Interviewer: The target is a helix-turn-helix domain-containing protein from Moorena: MPKKRSTDHAIYYQRYLDRLAQLAGNKPTRPKSYPRPLTDLDRILIQMYSHWQLAMTPKEFISKWEVSREDIALICSRSISTVNSWFAGTKRYKAPAAEVLRHLALMDFLLENFDAIPRELLERLCGNNLEGYSP

The starting design is an 84-residue minibinder: MKEIIKKIIKLISEMIKSGGKGGSASDLVAILREALKEAAEENPSLFEFASKSLERAKKRNDHRQAEVAAFFLSILLEVEEENQ

Predicted starting complex, target first:
């Protein structure tokens, strides 16, 4: 068996699932059945992050969340003039940077899962600005 | 659209501005890596959150959400290796 590089990530992922089950008080008597086993699709998805394919366009984001261009400017830390160029026609159009596309994809994920985000993660992301987030 | 969504957007966006060590929003990956590293040592629920998010995205056939959840998992795996 000359190479097993792709299975190394699966082993680490499985270890994390086993640890989580132990800390939750569940018995990991059947680790491959209790912790969710990694599928081939899971491994492919984990590998794909290394290519930075996390992308969501400003047009997709506005359509999904029905927010304003000012909201996009706030999210992406760009001027409203820059944001307007992302929606302009023809000669005034300027494509969003890859970093903007990645940022919108990550914000989309946080919004979709906002009610499930662990408090500890929110505290580290928000610092001391959690006053507006009340359980 | 709901005012709640706008409040969440403002909360998260302002958090990135202030929590990014005075950096730009372009550092979100670095901010997430740091936050995940610090929080994971205190609470294993982060791994469960990412794993459940991946499972939910797969059931919905939502490829973008699945990729982001897998990205979170890859960071958690990477942090665990570095802590060895």
């Amino acid at each position: 068996m000359p190479k097993k590089r792709s299975t190394d990530h699966a082993i680490y992922y499985q270890r994390y699932l086993d640890r989580l089950a132990q800390l939750a008080g569940n018995k990991p008597t059947r680790p491959k059945s209790y912790p969710r086993p990694l599928t081939d699709l899971d491994r492919i998805l984990i590998q794909m992050y290394s290519h930075w394919q996390l992308a969501m366009t400003p047009k997709e984001f506005i359509s999904k969340w029905e927010v304003s261009r000012e909201d996009i400017a706030l999210i992406c830390s760009r001027s409203i003039s820059t944001v307007n160029s992302w929606f302009a026609g023809t000669k005034r159009y300027k494509a969003p940077a890859a970093e903007v596309l990645r940022h919108l994809a990550l914000m989309d994920f946080l919004l979709e899962n906002f009610d499930a985000i662990p408090r500890e993660l929110l505290e580290r992301l928000c610092g001391n600005n959690l006053e507006g987030y009340s359980p | 659209m709901k005012e709640i969504i706008k409040k969440i957007i403002k909360l998260i966006s302002e958090m990135i501005k202030s929590g990014g060590k005075g950096g730009s929003a372009s550092d979100l990956v670095a901010i997430l890596r740091e936050a995940l590293k610090e929080a994971a040592e205190e609470n294993p629920s982060l791994f469960e959150f990412a794993s459940k998010s991946l499972e939910r995205a797969k059931k919905r056939n939502d490829h973008r959400q699945a990729e982001v959840a897998a990205f979170f998992l890859s960071i958690l795996l990477e942090v665990e290796e570095e802590n060895q």

Where do they meet?

Designer: The binder's four helices meet a largely helical site, with hydrophobic target residues such as Leu106, Phe109 and Leu125 bordered by charged ones such as Glu60 and Arg124. All structures and effects here are computed predictions, with no binding measurements behind them.

Interviewer: What happens with the binder substitution p.Glu3Met?

Designer: Glu3, in helix 1, has no lasting contact with the target. The candidate ranks about level with the start, which remains the working design. The pose shifts, but methionine finds no partner either.

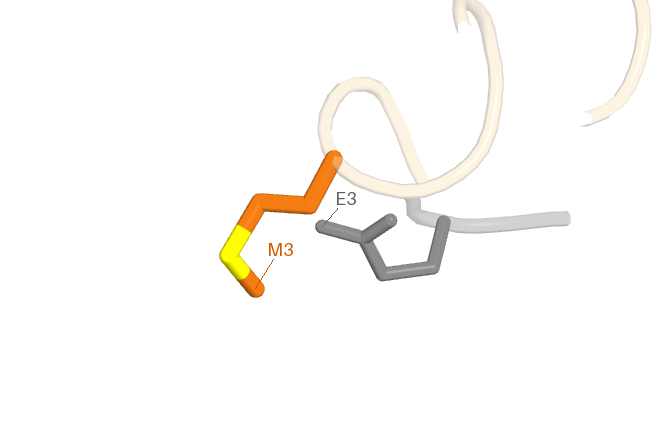
The p.Glu3Met site, with no target residue near enough to draw; close-ups show old side chains in gray, new ones in orange and target residues in blue. Dashes in these pictures mark polar contacts in a single prediction; the discussion ignores those that don't recur across predictions.

Interviewer: And p.Glu67Ala, in helix 4?

Designer: Glu67 only grazes target Met48, Gln53 and Leu54. The ranking hardly moves, so glutamate stays. Alanine makes a backbone hydrogen bond to target Tyr49, and binder Val68 gains contact with target Leu54, with no evident net benefit.

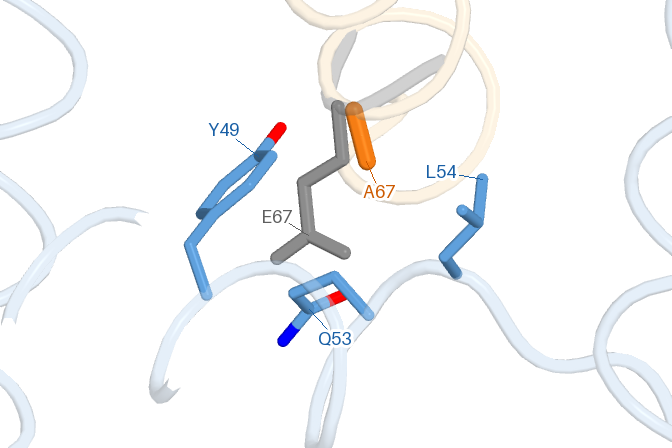
Target Tyr49, Gln53 and Leu54 around p.Glu67Ala, with the old binder overlaid on the new pose.

Interviewer: What about p.Ile8Phe, p.Ile12Val and p.Leu46Ile together?

Designer: In helix 1, Ile8 rests against target Leu111 and Phe114, and Ile12 against target Met107 and Leu110. Leu46, in helix 3, meets target Pro118 and Leu121. The modelled interface improves, and this becomes the working design.

In a shifted pose, Phe8 keeps the old partners and adds target Leu110, Ile117, Leu122 and Cys126, while Val12 retains only Met107 and Ile46 only Pro118. The aromatic ring may fill this hydrophobic patch better, with valine making room, but no substitution can be credited alone.

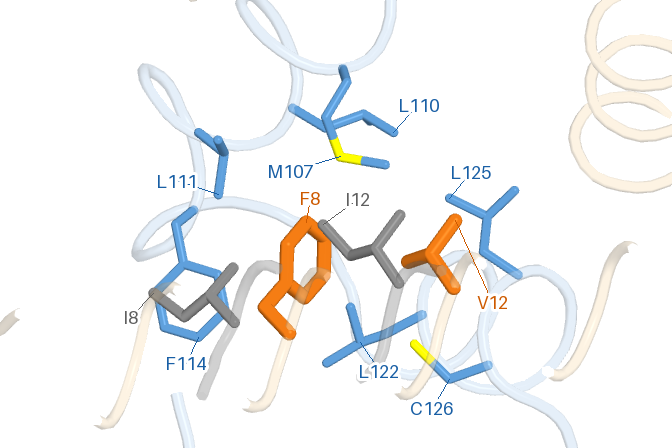
The p.Ile8Phe and p.Ile12Val sites among target Met107, Leu110, Leu111, Phe114, Leu122 and Cys126.

Interviewer: How does p.Ile31Leu fare?

Designer: Ile31, in helix 2, lacks a consistent target partner. This candidate ranks higher and is carried forward. Leu31 reaches target Leu125, the pose shifts, and binder Lys7 and Leu11 pick up target Leu130. Moving the side chain's branch farther from the backbone probably lets the same hydrophobic bulk fit better.

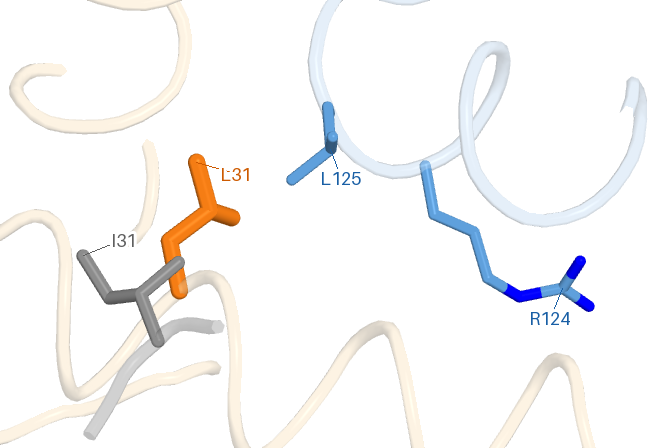
The p.Ile31Leu substitution beside target Arg124 and Leu125.

Interviewer: What does p.Phe71Pro do?

Designer: Phe71, in helix 4, lies against target Leu54 and Leu106. The candidate ranks far lower and is dropped. Its pose is too uncertain to describe contacts. Proline removes the aromatic surface and cannot donate a helical backbone hydrogen bond, so both packing and helix may suffer.

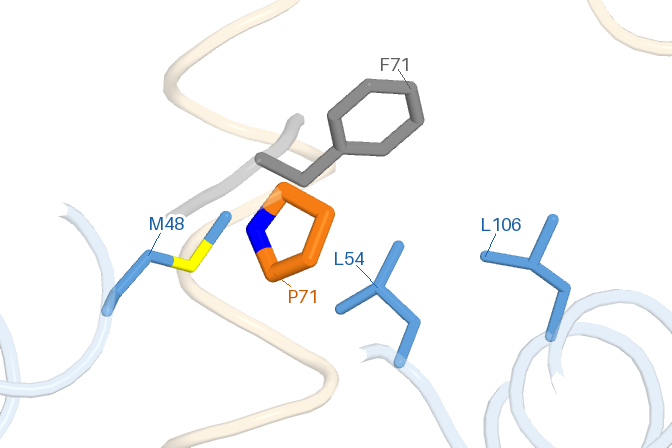
The p.Phe71Pro variant overlaid on the earlier pose, near target Met48, Leu54 and Leu106.

Interviewer: And p.Phe47Lys?

Designer: Phe47, in helix 3, makes no persistent target contact. The substitution is expected to be neutral and is not kept. Lysine also finds no partner, although binder Asp62 no longer sits close to the like-charged target Glu112.

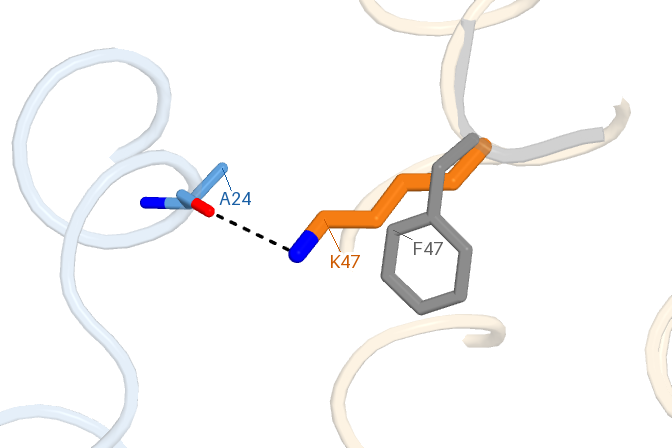
Target Ala24 near p.Phe47Lys, with the old binder overlaid on the new pose.

Interviewer: What about p.Phe47Tyr at that position?

Designer: It replaces the same unengaged phenylalanine. This one is expected to help, and it joins the working design. Tyrosine adds a hydroxyl to the ring but only brushes target Ala24, so the contacts don't explain the gain.

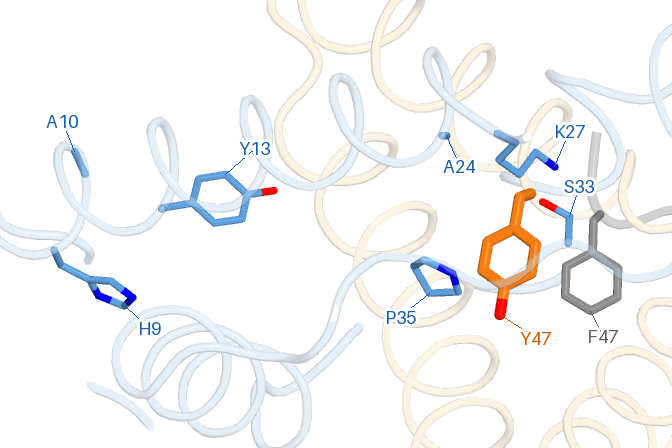
The p.Phe47Tyr site with target residues including Tyr13, Ala24, Lys27 and Pro35.

Interviewer: What comes of p.Val29Glu?

Designer: Val29, in helix 2, leans on target Arg102. The modelled interface improves, so the substitution is kept. Glu29 forms a salt bridge with that arginine and touches target Leu106, while binder Ile9 and Leu28 gain target Met107. Glutamate plausibly suits this spot because its tip complements the positive charge while its carbon stem meets the leucine.

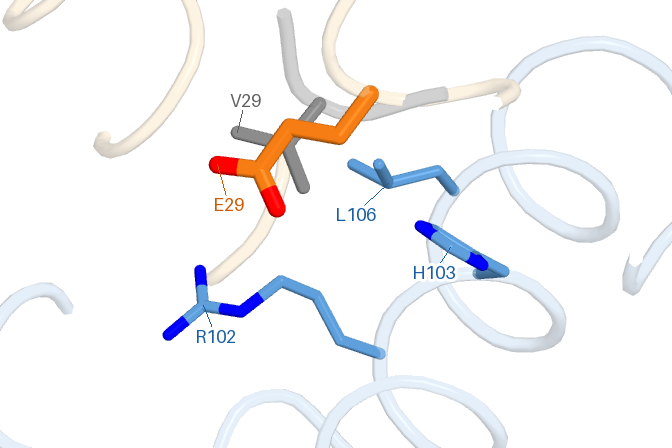
Target Arg102, His103 and Leu106 around p.Val29Glu.

Interviewer: How about combining p.Glu29Lys, p.Ile46Val and p.Lys58Leu?

Designer: Glu29 has those Arg102 and Leu106 contacts, Ile46 touches target Pro118, and Lys58 in helix 3 has no regular partner. The modelled interface deteriorates sharply, and none is kept.

The pose shifts and Lys29 loses both contacts. Val46 still meets Pro118, and Leu58 reaches target Tyr13 and Tyr49. Replacing a salt bridge with a positive charge near arginine is a likely cost, though this candidate doesn't isolate it.

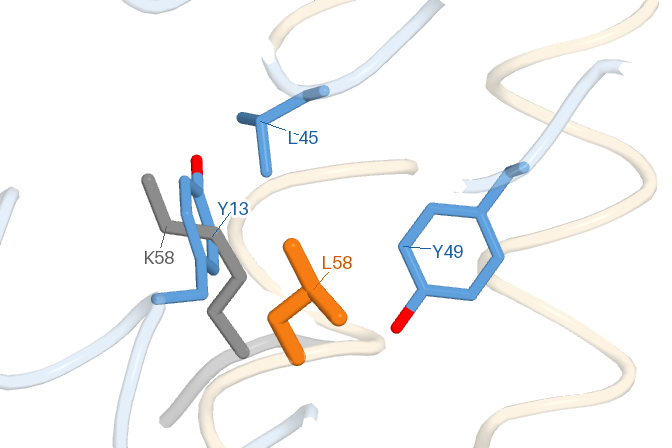
Target Tyr13, Leu45 and Tyr49 around p.Lys58Leu, with the old binder overlaid on the new pose.

Interviewer: What is predicted for p.Val68Trp?

Designer: Val68, in helix 4, nestles among target Leu54, Ala105 and Phe109. The substitution is expected to hurt badly, so valine stays. Tryptophan has the same partners, while binder Arg64 loses target Met56 and binder Ile9 loses target Leu74. Although binder Leu28 gains target Leu106, the large ring probably crowds a space that valine already fills.

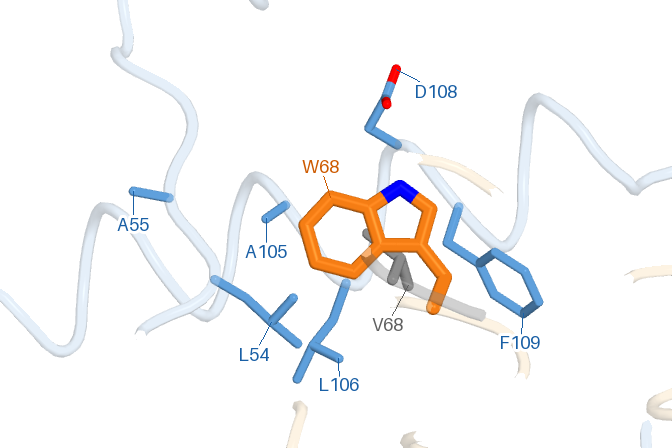
The p.Val68Trp site amid target Leu54, Ala105, Leu106 and Phe109.

Interviewer: And p.Glu55Ile?

Designer: Glu55, in helix 3, forms a salt bridge with target Arg36. The ranking is essentially unchanged, and the working design stands. Isoleucine makes no stable contact, suggesting that this bridge contributes little.

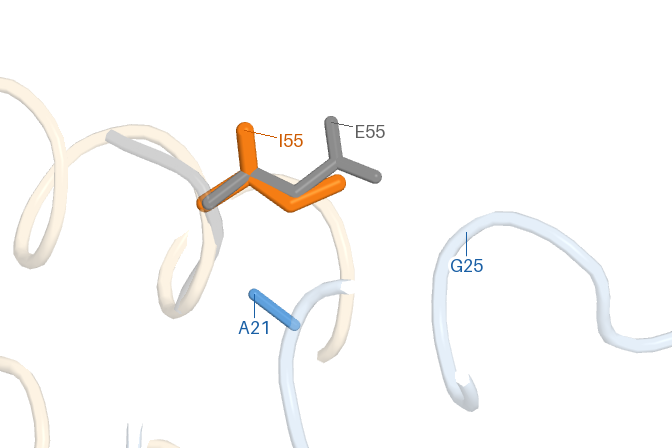
Target Ala21 and Gly25 near p.Glu55Ile, with the old binder overlaid on the new pose.

Interviewer: What if the charge is reversed, with p.Glu55Lys?

Designer: The same bridge to target Arg36 is at stake. Again the candidate ranks about level and is set aside. Lys55 has no steady partner, while binder Leu54 picks up target Leu20. A salt bridge in a model can apparently be dispensable.

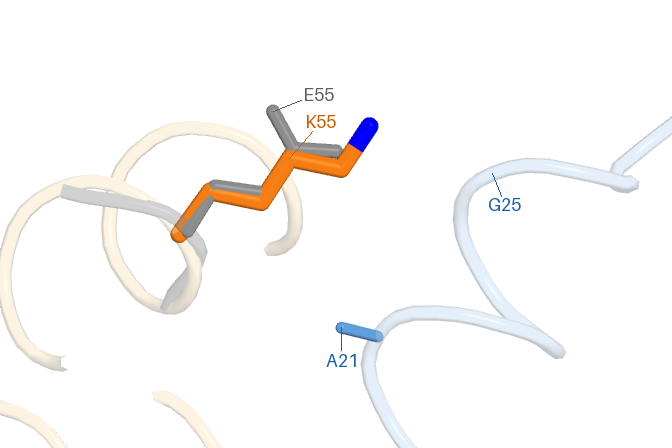
Target Ala21 and Gly25 near p.Glu55Lys, with the old binder overlaid on the new pose.

Interviewer: How does p.Leu11Asp compare?

Designer: Leu11, in helix 1, contacts target Cys126, Asn129 and Leu130. The modelled interface holds steady, and leucine is retained. Asp11 keeps Cys126 and hydrogen-bonds to target Tyr133, which also gains backbone hydrogen bonds with binder Lys7 and Phe8. These polar contacts may offset the lost packing.

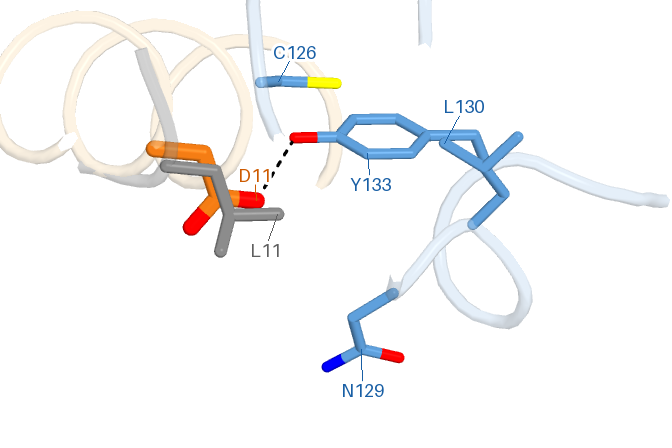
The p.Leu11Asp site with target Cys126, Asn129, Leu130 and Tyr133.

Interviewer: What about p.Ile5Tyr?

Designer: Ile5, also in helix 1, sits against target Trp65 and Leu111. Little change is expected, so the working design stays. Tyr5 adds target Phe114, but the pose shifts: binder Met1 gains target Trp65 and Val67, while binder Glu29 loses target Leu106, among other changes. Gains and losses seem to cancel.

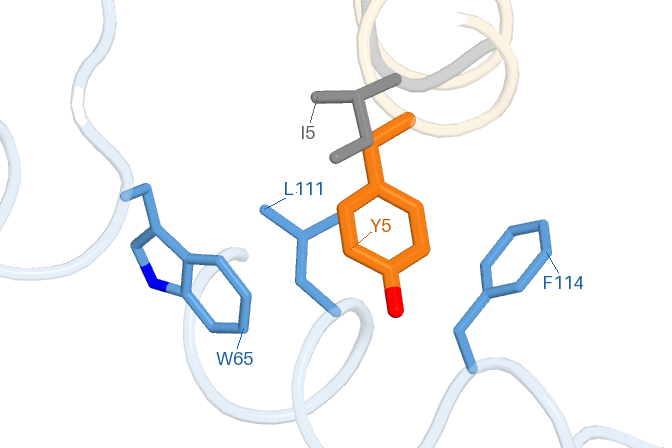
Target Trp65, Leu111 and Phe114 around p.Ile5Tyr.

Interviewer: And p.Met15Ala with p.Ser45Leu and p.Asn83Thr?

Designer: Met15, in helix 1, covers target Leu125 and Cys126. Ser45 in helix 3 and Asn83 in helix 4 have no settled contacts. This candidate ranks much lower and is discarded. Ala15 scarcely reaches methionine's partners, and Leu45 and Thr83 remain unengaged. Lost hydrophobic packing is the simplest inference, but the other substitutions could contribute.

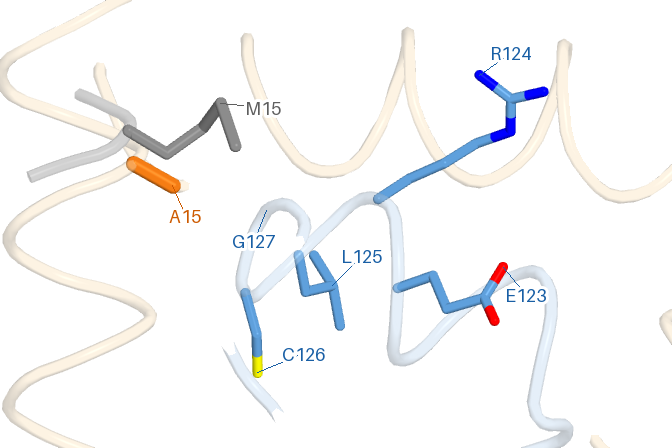
The p.Met15Ala site beside target Glu123 through Gly127.

Interviewer: What happens with p.Val12Phe, p.Ser45Met and p.Gln65Tyr?

Designer: Val12 now touches target Leu125, and Ser45 is still free. Gln65, in helix 4, hydrogen-bonds to target Asp108 and Asn113 and lies against Phe109 and Glu112. Together they are expected to hurt greatly, and none is adopted.

The pose shifts. Phe12 spreads across target Met107, Leu110, Leu125 and Cys126, while binder Ile9 loses target Leu74 and Met107. Met45 skims target Pro118, and Tyr65 keeps glutamine's partners except Asp108. Crowding at position 12 or the missing hydrogen bond could be responsible, but their effects can't be separated.

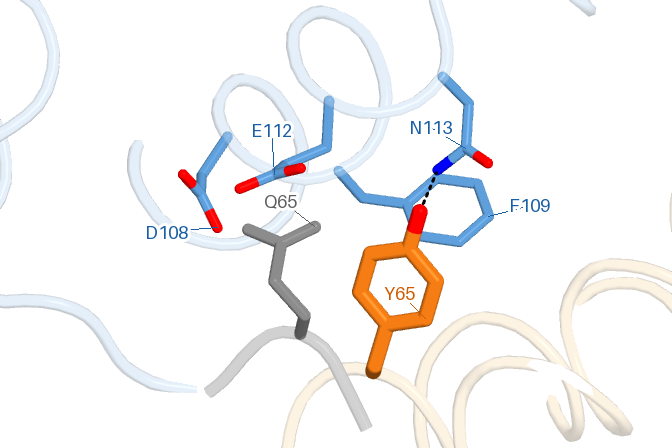
The p.Gln65Tyr site with target Asp108, Phe109, Glu112 and Asn113.

Interviewer: Which design is best overall?

Designer: The one carrying p.Ile8Phe, p.Ile12Val, p.Val29Glu, p.Ile31Leu, p.Leu46Ile and p.Phe47Tyr. It ranks far higher than the start and has a confidently predicted interface: MKEIIKKFIKLVSEMIKSGGKGGSASDLEALLREALKEAAEENPSIYEFASKSLERAKKRNDHRQAEVAAFFLSILLEVEEENQ

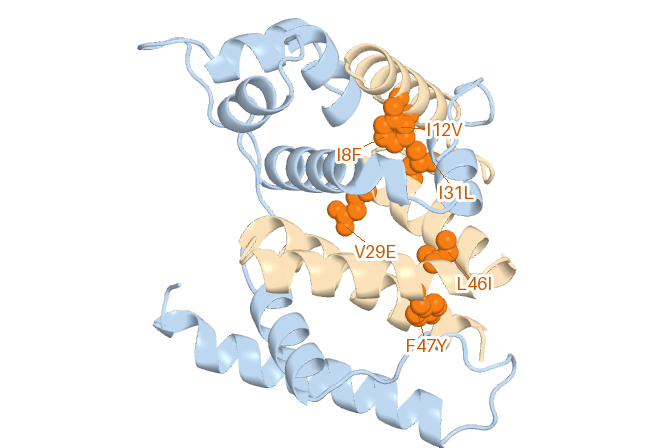
The whole final complex, with the target pale blue, the binder pale orange and side chains that differ from the start as orange spheres.

Interviewer: So what does this target want from a binder?

Designer: The predictions favor hydrophobic side chains sized to their spaces. Binder Leu31 and probably Met15 serve the patch around target Leu125, while compact Val68 and aromatic Phe71 sit by target Leu54. Binder Phe8, Val12 and Ile46 are favored as a set, and Tyr47 for unclear reasons.

Among polar contacts, they favor an acid at binder position 29 facing target Arg102, and possibly Gln65 linking target Asp108 and Asn113. Binder positions 3, 5, 11, 55 and 67 tolerate the substitutions tried. The predictions argue against proline at 71 and tryptophan at 68. Less certainly, because these come in combinations, they also disfavor a positive charge at 29, a very short side chain at 15 and aromatic rings at 12 or 65.